# A minibinder against a Myxococcota nucleotidyltransferase domain

The starting design is a 65-residue minibinder that lays helices 1 and 3 against a nucleotidyltransferase domain-containing protein from Myxococcota. All structures and outcomes here are computed, and none has been confirmed by experiment.

Target sequence: MDAEHIAGVPRPPGPGGRPSTPLDVRPLRVLLERIEARFHPEQVWLFGSRARGEASPDSDWDLLVVVPDSLLDVDLDPVVAWRLQRGSGVRADVIPCRASEFRSDRDTVNTIAYSATHDGFRLDER

Starting design: MPRPRTYLELYEEMIRLFRAFYDQGLPEIYQRARRVAEEAAGAPGRPEDRIIMARLWSATQRAAQ

Folding the sequences together gives this model.
């Protein structure tokens, strides 16, 4: 699997089923590698304005990182995630969320998990 | 009449304010984060989202020390 596999991946259809212009996620490569190493996530989602096609060139990247329930509270401190994005080549908000919390919220409107699964784009590869 | 913001909108704003405050340390960013936290306390939100909001607000408060 080469590093370009993520770039150009068609955005999966959400519940509305609308295809969109392919999203280039190659700028996230370094950050995604750091996220994998730090969190060993079960899933990683792009959400927010870039996922909705509403971004400007200066928009931040918004990532929801579904982590194992066994991760300690100290690992969920937002400062940990903030440090990962520094020097990665992008400005990003990286939000870890326990897998049980993600499953609980993904069908509930006005949650981040709902936004990610309905308007977002899954970035992790099996 | 002003449209109430959803918890998701408040959450997305708090995320950005947290990072901006950690990057810049400006008092105006802190005050905006405090107002978002106060508005979120009055908005309908799930317990799981409130926990994450509290982590963001707590981290912001720690940076102000």
């Amino acid at each position: 699997m080469d590093a370009e596999h993520i770039a150009g991946v068609p955005r999966p259809p959400g519940p509305g089923g609308r295809p969109s212009t392919p999203l280039d996620v190659r700028p996230l490569r370094v950050l995604l590698e750091r996220i994998e190493a730090r969190f060993h996530p079960e899933q990683v989602w792009l959400f927010g304005s870039r996922a909705r096609g509403e971004a400007s060139p200066d928009s931040d990247w918004d990532l929801l990182v579904v982590v194992p329930d066994s991760l300690l509270d100290v690992d969920l401190d937002p400062v940990v995630a903030w440090r990962l994005q520094r020097g990665s080549g992008v400005r990003a908000d990286v939000i870890p969320c326990r897998a049980s919390e993600f499953r609980s919220d993904r069908d509930t409107v006005n949650t981040i998990a709902y936004s990610a699964t309905h308007d977002g784009f899954r970035l992790d590869e099996r | 009449m002003p449209r109430p913001r959803t918890y998701l909108e408040l959450y997305e704003e708090m995320i950005r304010l947290f990072r901006a405050f950690y990057d810049q340390g400006l008092p105006e960013i802190y005050q905006r984060a405090r107002r978002v936290a106060e508005e979120a306390a009055g908005a309908p939100g799930r317990p799981e989202d409130r926990i994450i909001m509290a982590r963001l607000w707590s981290a912001t408060q720690r940076a102000a020390q």

On binder helix 1, L8 and Y11 rest against target I112, I15 meets target D93 and I95, and F18 covers target P78, V79 and W82. Binder R19 pairs with target D60 and D93. Helix 3 gathers around target P78, while R46 in the preceding binder loop reaches target D105.

Each mutant is made from, and compared with, the best design so far. Substitutions are always in the binder and carry forward only where stated.

## Helix 1 and the surface around target W82

Would E12Y with D23F tighten or loosen the grip on the target?

Result: Loosen it greatly, by prediction. Binder E12 only grazes target F47, while binder D23 hydrogen-bonds to target W82, which phenylalanine cannot do. The mutant has no reliable pose, and the two effects cannot be separated.

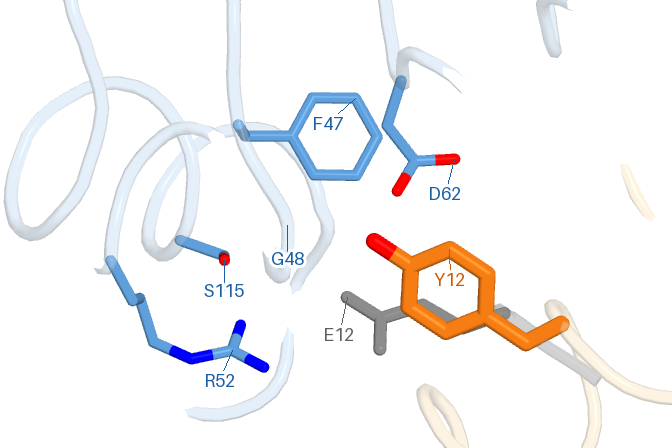
E12Y near target F47, R52 and D62, with the old side chain gray, the new one orange and target residues blue. Throughout, dashed lines are the polar contacts of just the one model drawn; the text counts only contacts that most of the models share.

Does the D23I mutant enhance binding to the target?

Result: No, it reduces predicted binding. Isoleucine cannot accept the hydrogen bond from target W82. That may contribute, though no dependable pose is available to show it.

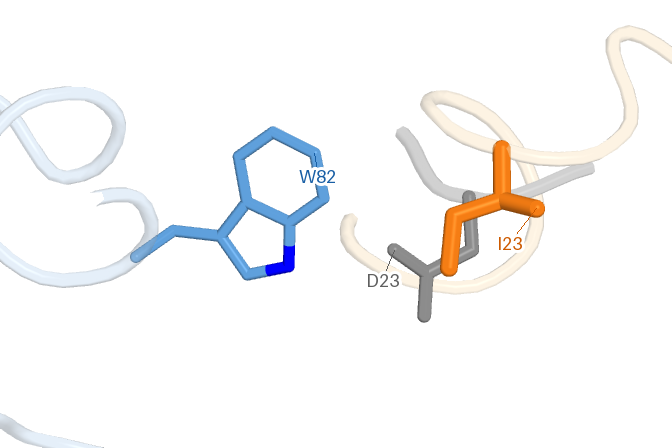
D23I beside target W82.

Is R19Y affinity-enhancing, affinity-reducing or affinity-neutral?

Result: About affinity-neutral, as modelled. Tyrosine gives up the salt bridges to target D60 and D93, but lies against target W82, Q85, A92 and D93 and hydrogen-bonds to the backbone of target V94. These contacts seem to offset the lost charge pairing.

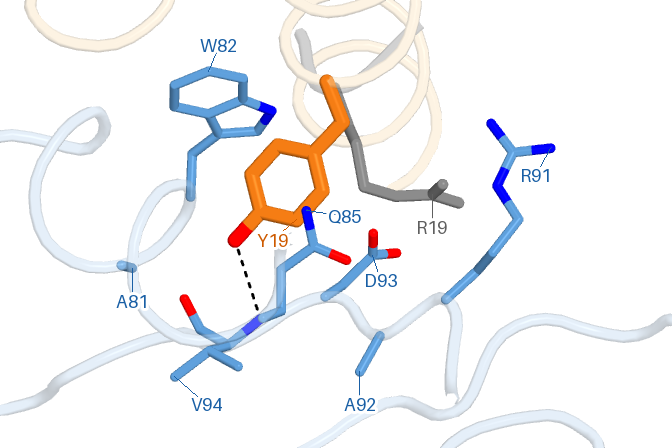
R19Y among target W82, Q85, A92, D93 and V94.

Would F18M tighten or loosen the grip?

Result: The predicted grip loosens sharply. Binder F18 sits on target P78, V79 and W82, and the methionine mutant cannot be placed with confidence. This patch probably suits a flat, rigid ring better than a flexible chain.

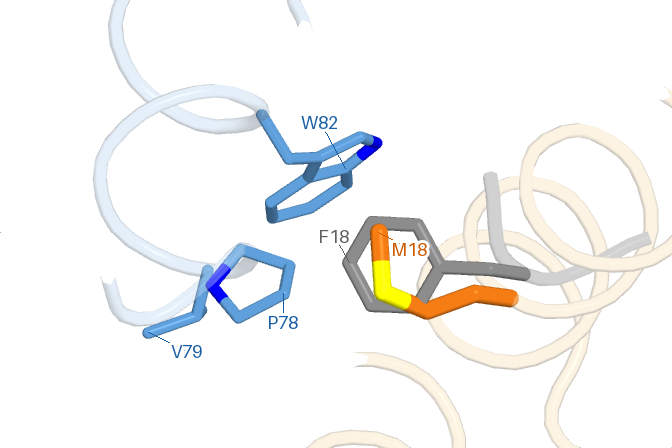
F18M against target P78, V79 and W82.

## Charged contacts across the interface

Does R16W with R55Y enhance binding?

Result: No, computed binding falls steeply. Binder R16 only brushes target D60 and D93, whereas binder R55 pairs with target D73 and leans on target L76 and P78. Losing two positive charges near acidic residues may hurt, but the mutant's pose is uncertain and neither substitution is tested alone.

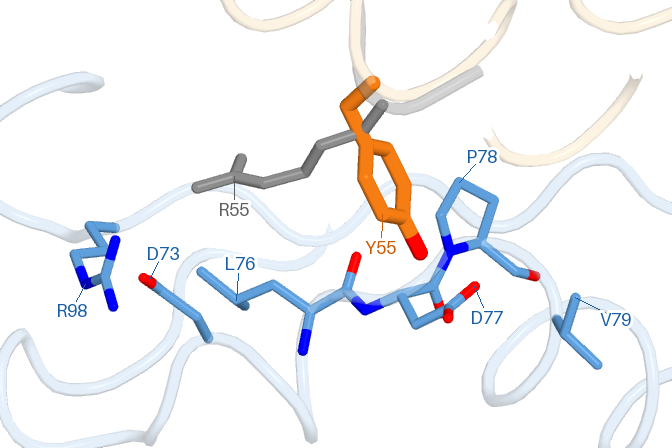
R55Y laid onto the earlier design's pose, near target D73, L76, P78 and R98.

Is I51R affinity-enhancing, affinity-reducing or affinity-neutral?

Result: Strongly affinity-enhancing, by prediction. Binder I51 has no steady partner, while arginine reaches target E101 to form a salt bridge, apparently outweighing the like charge of nearby target R98. Binder E48 also settles against target C97 and R98, although binder R55 loses its bridge to target D73. I51R carries forward.

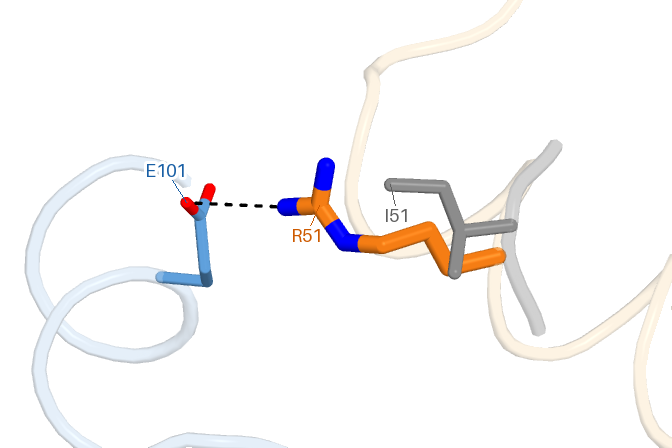
I51R beside target E101.

Would L8A with R19I tighten or loosen the grip?

Result: Loosen it greatly, as modelled. Binder L8 nestles against target N110, I112 and S115, a surface alanine hardly reaches. Isoleucine at 19 still touches target W82 but forfeits the bridges to target D60 and D93. Either loss could be responsible.

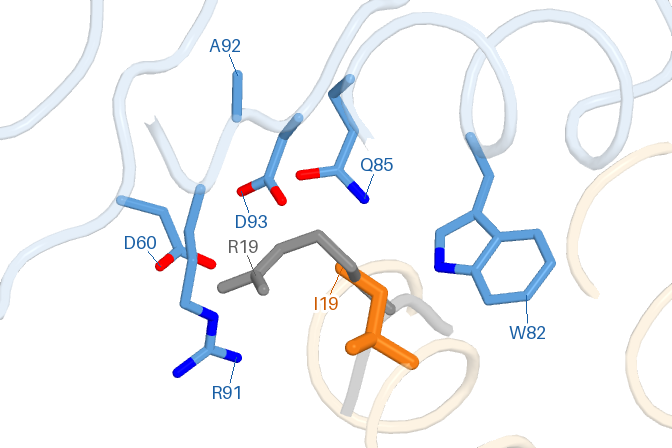
R19I near target D60, W82, R91 and D93.

Does D23Y with R62P enhance binding?

Result: No, expected binding is much weaker, with no trustworthy pose. The substitutions remove the side chains that hydrogen-bond to target W82 and pair with target D77. Proline may also distort helix 3, since it lacks the backbone NH used in helical hydrogen bonds.

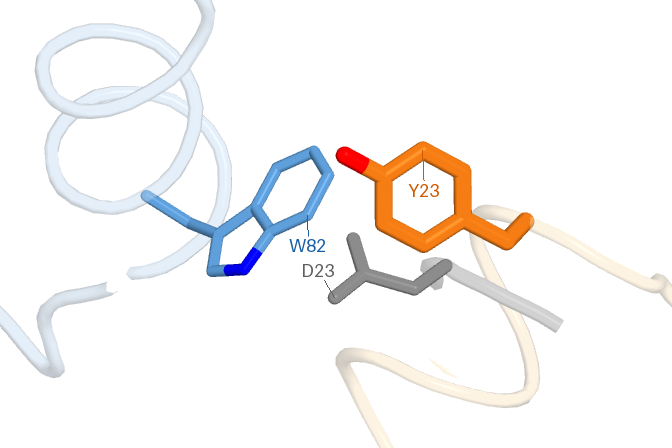
D23Y beside target W82.

Is R46K with R62V affinity-enhancing, affinity-reducing or affinity-neutral?

Result: Strongly affinity-reducing, as computed. Binder R46 pairs with target D105, hydrogen-bonds to target S104 and touches target T108 and T111, whereas lysine merely rests against that aspartate. Valine at 62 loses the bridge to target D77. Arginine's broad, branched tip may matter at either site.

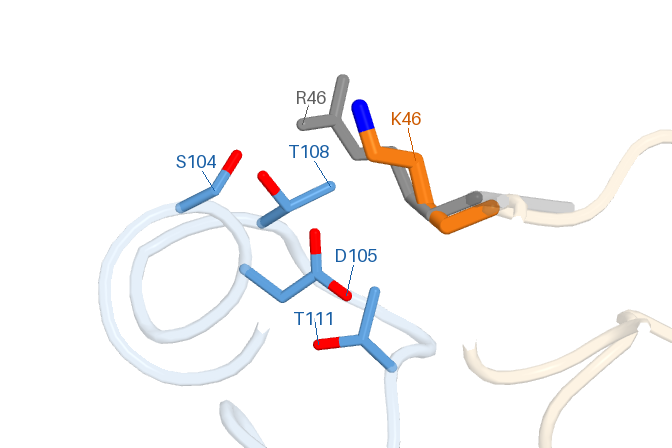
R46K near target S104, D105, T108 and T111.

## Nonpolar contacts on helices 1 and 3

Would Y11G tighten or loosen the grip?

Result: The modelled grip becomes far looser. Binder Y11 covers target I95 and I112. With glycine, the binder adopts a different pose in which position 11 only skims target W82. Nonpolar bulk here probably helps seat helix 1, and glycine may also destabilize that helix.

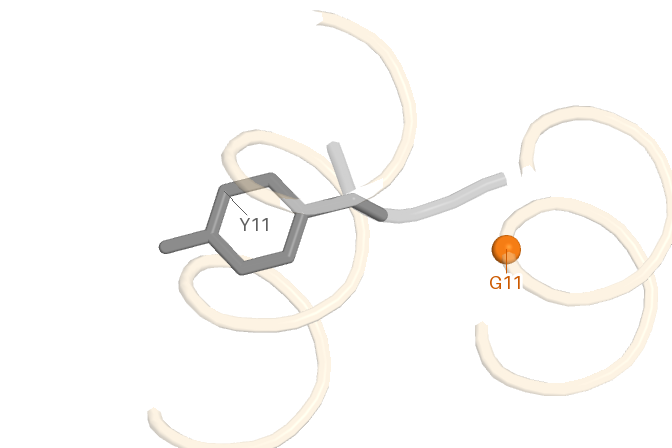
Y11G, with the old binder laid onto the new pose.

Does R16K with Y22I enhance binding?

Result: Yes, it enhances predicted binding. Position 16 goes from grazing target D93 to having no steady contact. Isoleucine at 22 stays on target W82 but leaves target V79, which binder F18 picks up, and binder D23 loses its hydrogen bond. The contacts do not clearly explain the gain, and both substitutions carry forward with shared credit.

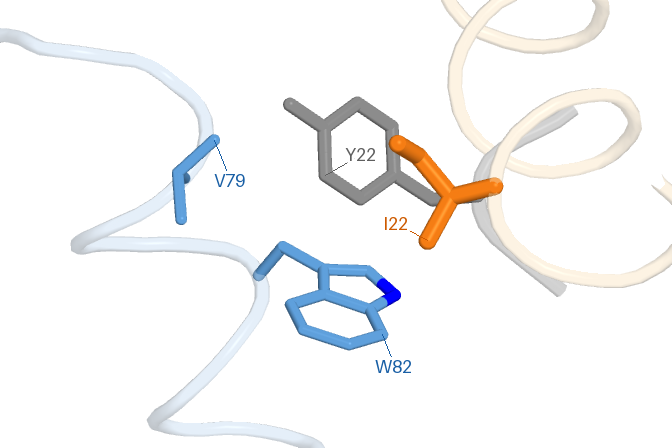
Y22I near target V79 and W82.

Is A59V affinity-enhancing, affinity-reducing or affinity-neutral?

Result: Strongly affinity-reducing, by prediction. Binder A59 sits directly against target P78, and the mutant finds no convincing pose. Valine is probably too bulky for this close approach, and it also favors helices less than alanine does.

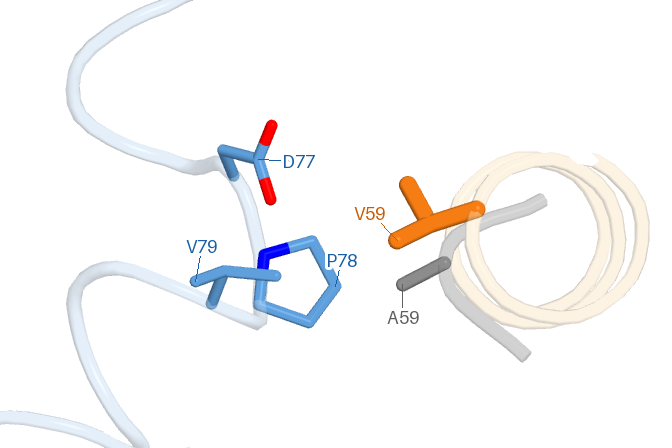
A59V near target D77, P78 and V79.

Would Y11R with I15M tighten or loosen the grip?

Result: Loosen it, as computed. Arginine still touches target I112 but loses tyrosine's hydrogen bond to that residue's backbone, while methionine keeps the contacts with target D93 and I95. Binder L8 and E48 also shed contacts. A charge on this nonpolar patch may be costly, but neither substitution is isolated.

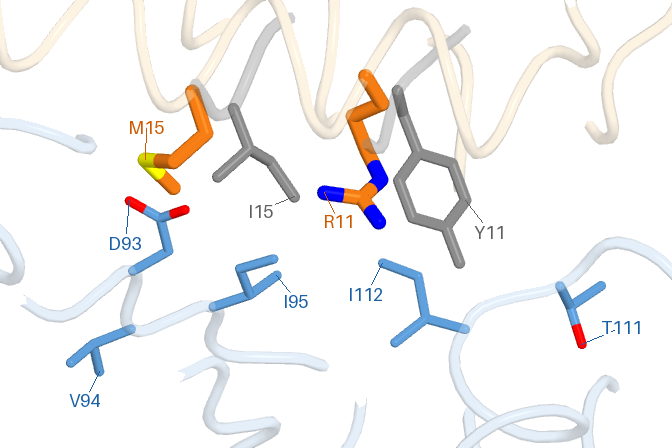
I15M and Y11R near target D93, I95 and I112.

## The target's acidic patches

Does R19W with R62Q enhance binding?

Result: No, modelled binding drops greatly, and the pose is unresolved. Neutral side chains replace the arginines that pair with target D60, D93 and D77. Since tyrosine is tolerated at 19, lost charge there seems an incomplete explanation. Tryptophan's bulk or the change at 62 may contribute.

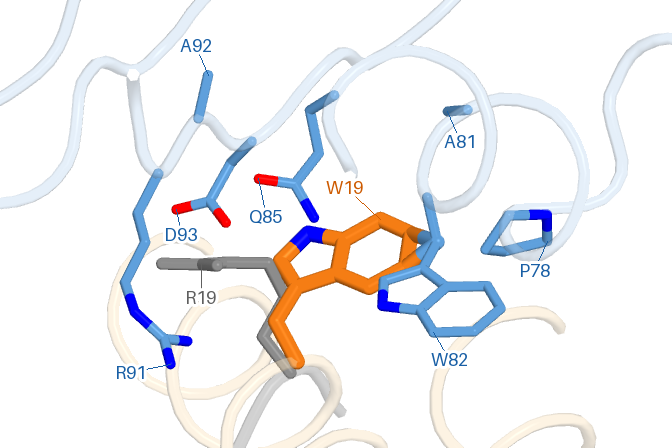
R19W near target W82, Q85, R91 and D93.

Is E48G affinity-enhancing, affinity-reducing or affinity-neutral?

Result: Affinity-enhancing, by prediction. Binder E48 touches target C97 and bonds with target R98, but also holds its negative charge near target E101. Glycine makes little contact, while binder Y11 gains target I95 and binder D49 gains target I112. Less repulsion and better seating may outweigh the lost bonds. E48G carries forward.

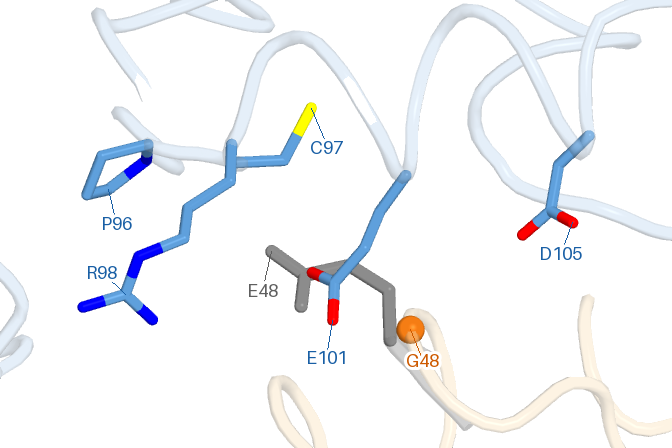
E48G near target C97, R98, E101 and D105.

Would R51K tighten or loosen the grip?

Result: Likely neither, as predicted binding is about the same. Lysine keeps the salt bridge with target E101, suggesting that either long, positive side chain serves. The best design so far retains arginine.

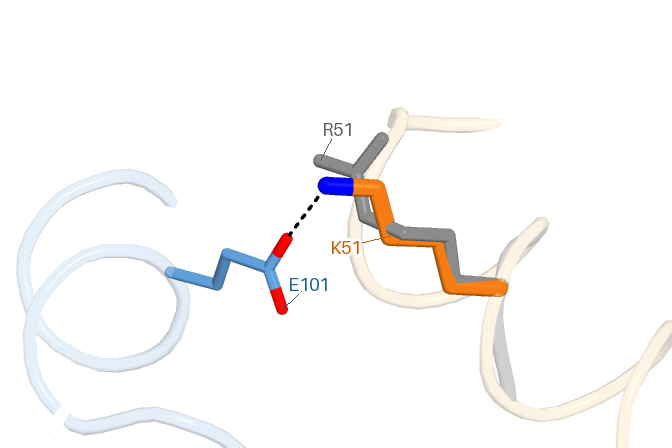
R51K beside target E101.

## The surface around target I112

Does the D49W mutant enhance binding?

Result: No, it greatly reduces computed binding. Despite lying near the like charge of target D105, binder D49 hydrogen-bonds to the backbone of target I112. Tryptophan spreads over target N110, T111 and I112 and bonds to the backbone of target N110 instead, while binder L8 loses target S115. A small hydrogen-bond acceptor seems to fit better than a large ring.

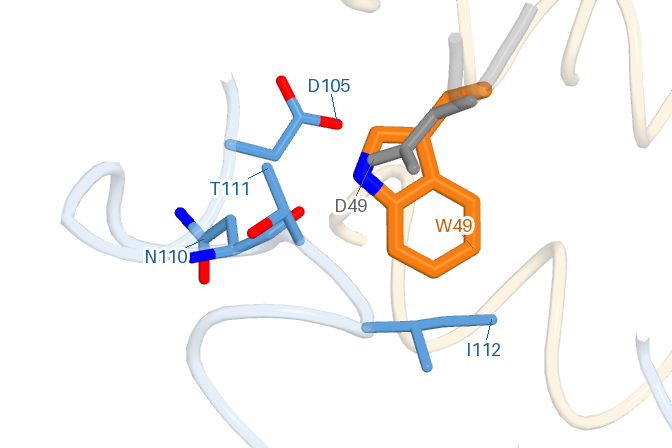
D49W near target D105, N110, T111 and I112.

Is Y11L affinity-enhancing, affinity-reducing or affinity-neutral?

Result: Affinity-enhancing, as modelled. Tyrosine touches target F47, I95 and I112, while leucine keeps only the last, so contacts alone do not explain the gain. Leucine may supply enough nonpolar bulk while letting helix 1 settle, as binder L8 now meets target T111 and binder R19 meets target R91. Y11L carries forward.

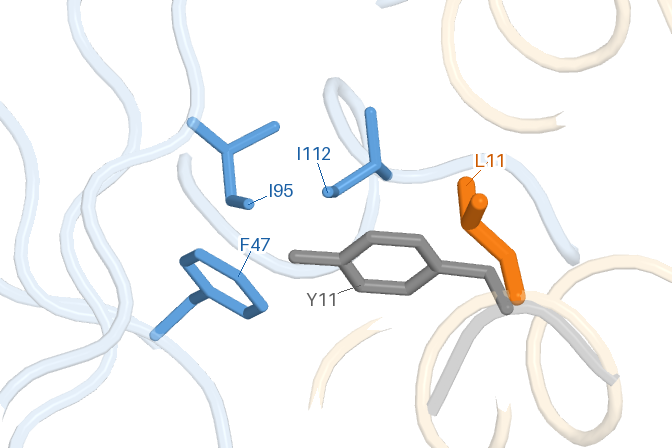
Y11L near target F47, I95 and I112.

## The whole interface

The best design overall combines Y11L, R16K, Y22I, E48G and I51R. Its predicted binding is far better than the starting design's, and its interface is modelled with confidence.

Final design: MPRPRTYLELLEEMIKLFRAFIDQGLPEIYQRARRVAEEAAGAPGRPGDRRIMARLWSATQRAAQ

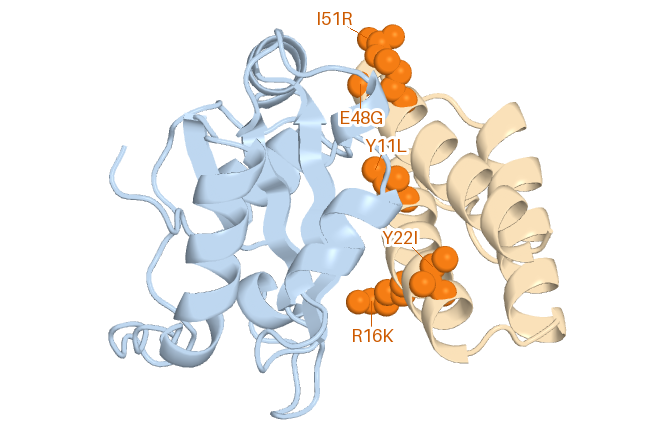
The final complex, with the target pale blue, the binder pale orange and side chains that differ from the start as orange spheres.

The predictions favor a nonpolar stripe along binder helix 1: leucines at 8 and 11 against target I112, isoleucine at 15 against target F47 and I95, phenylalanine at 18 over target P78, V79 and W82, and isoleucine at 22 beside that tryptophan. On helix 3, they favor a small alanine at 59 against target P78.

Around this core, they favor positive side chains facing target acids: arginine or lysine at 51 for target E101, and arginines at 46 and 62 for target D105 and D77, although those two are changed only in double mutants. Binder R19 pairs with target D60 and D93, but tyrosine does about as well. Aspartates suit binder positions 23 and 49, which in the final model hydrogen-bond to target W82 and the backbone of target I112.

The predictions argue against glycine at binder position 11, methionine at 18, isoleucine at 23, and added bulk at 49 or 59. At 48, they prefer glycine to a glutamate held close to target E101.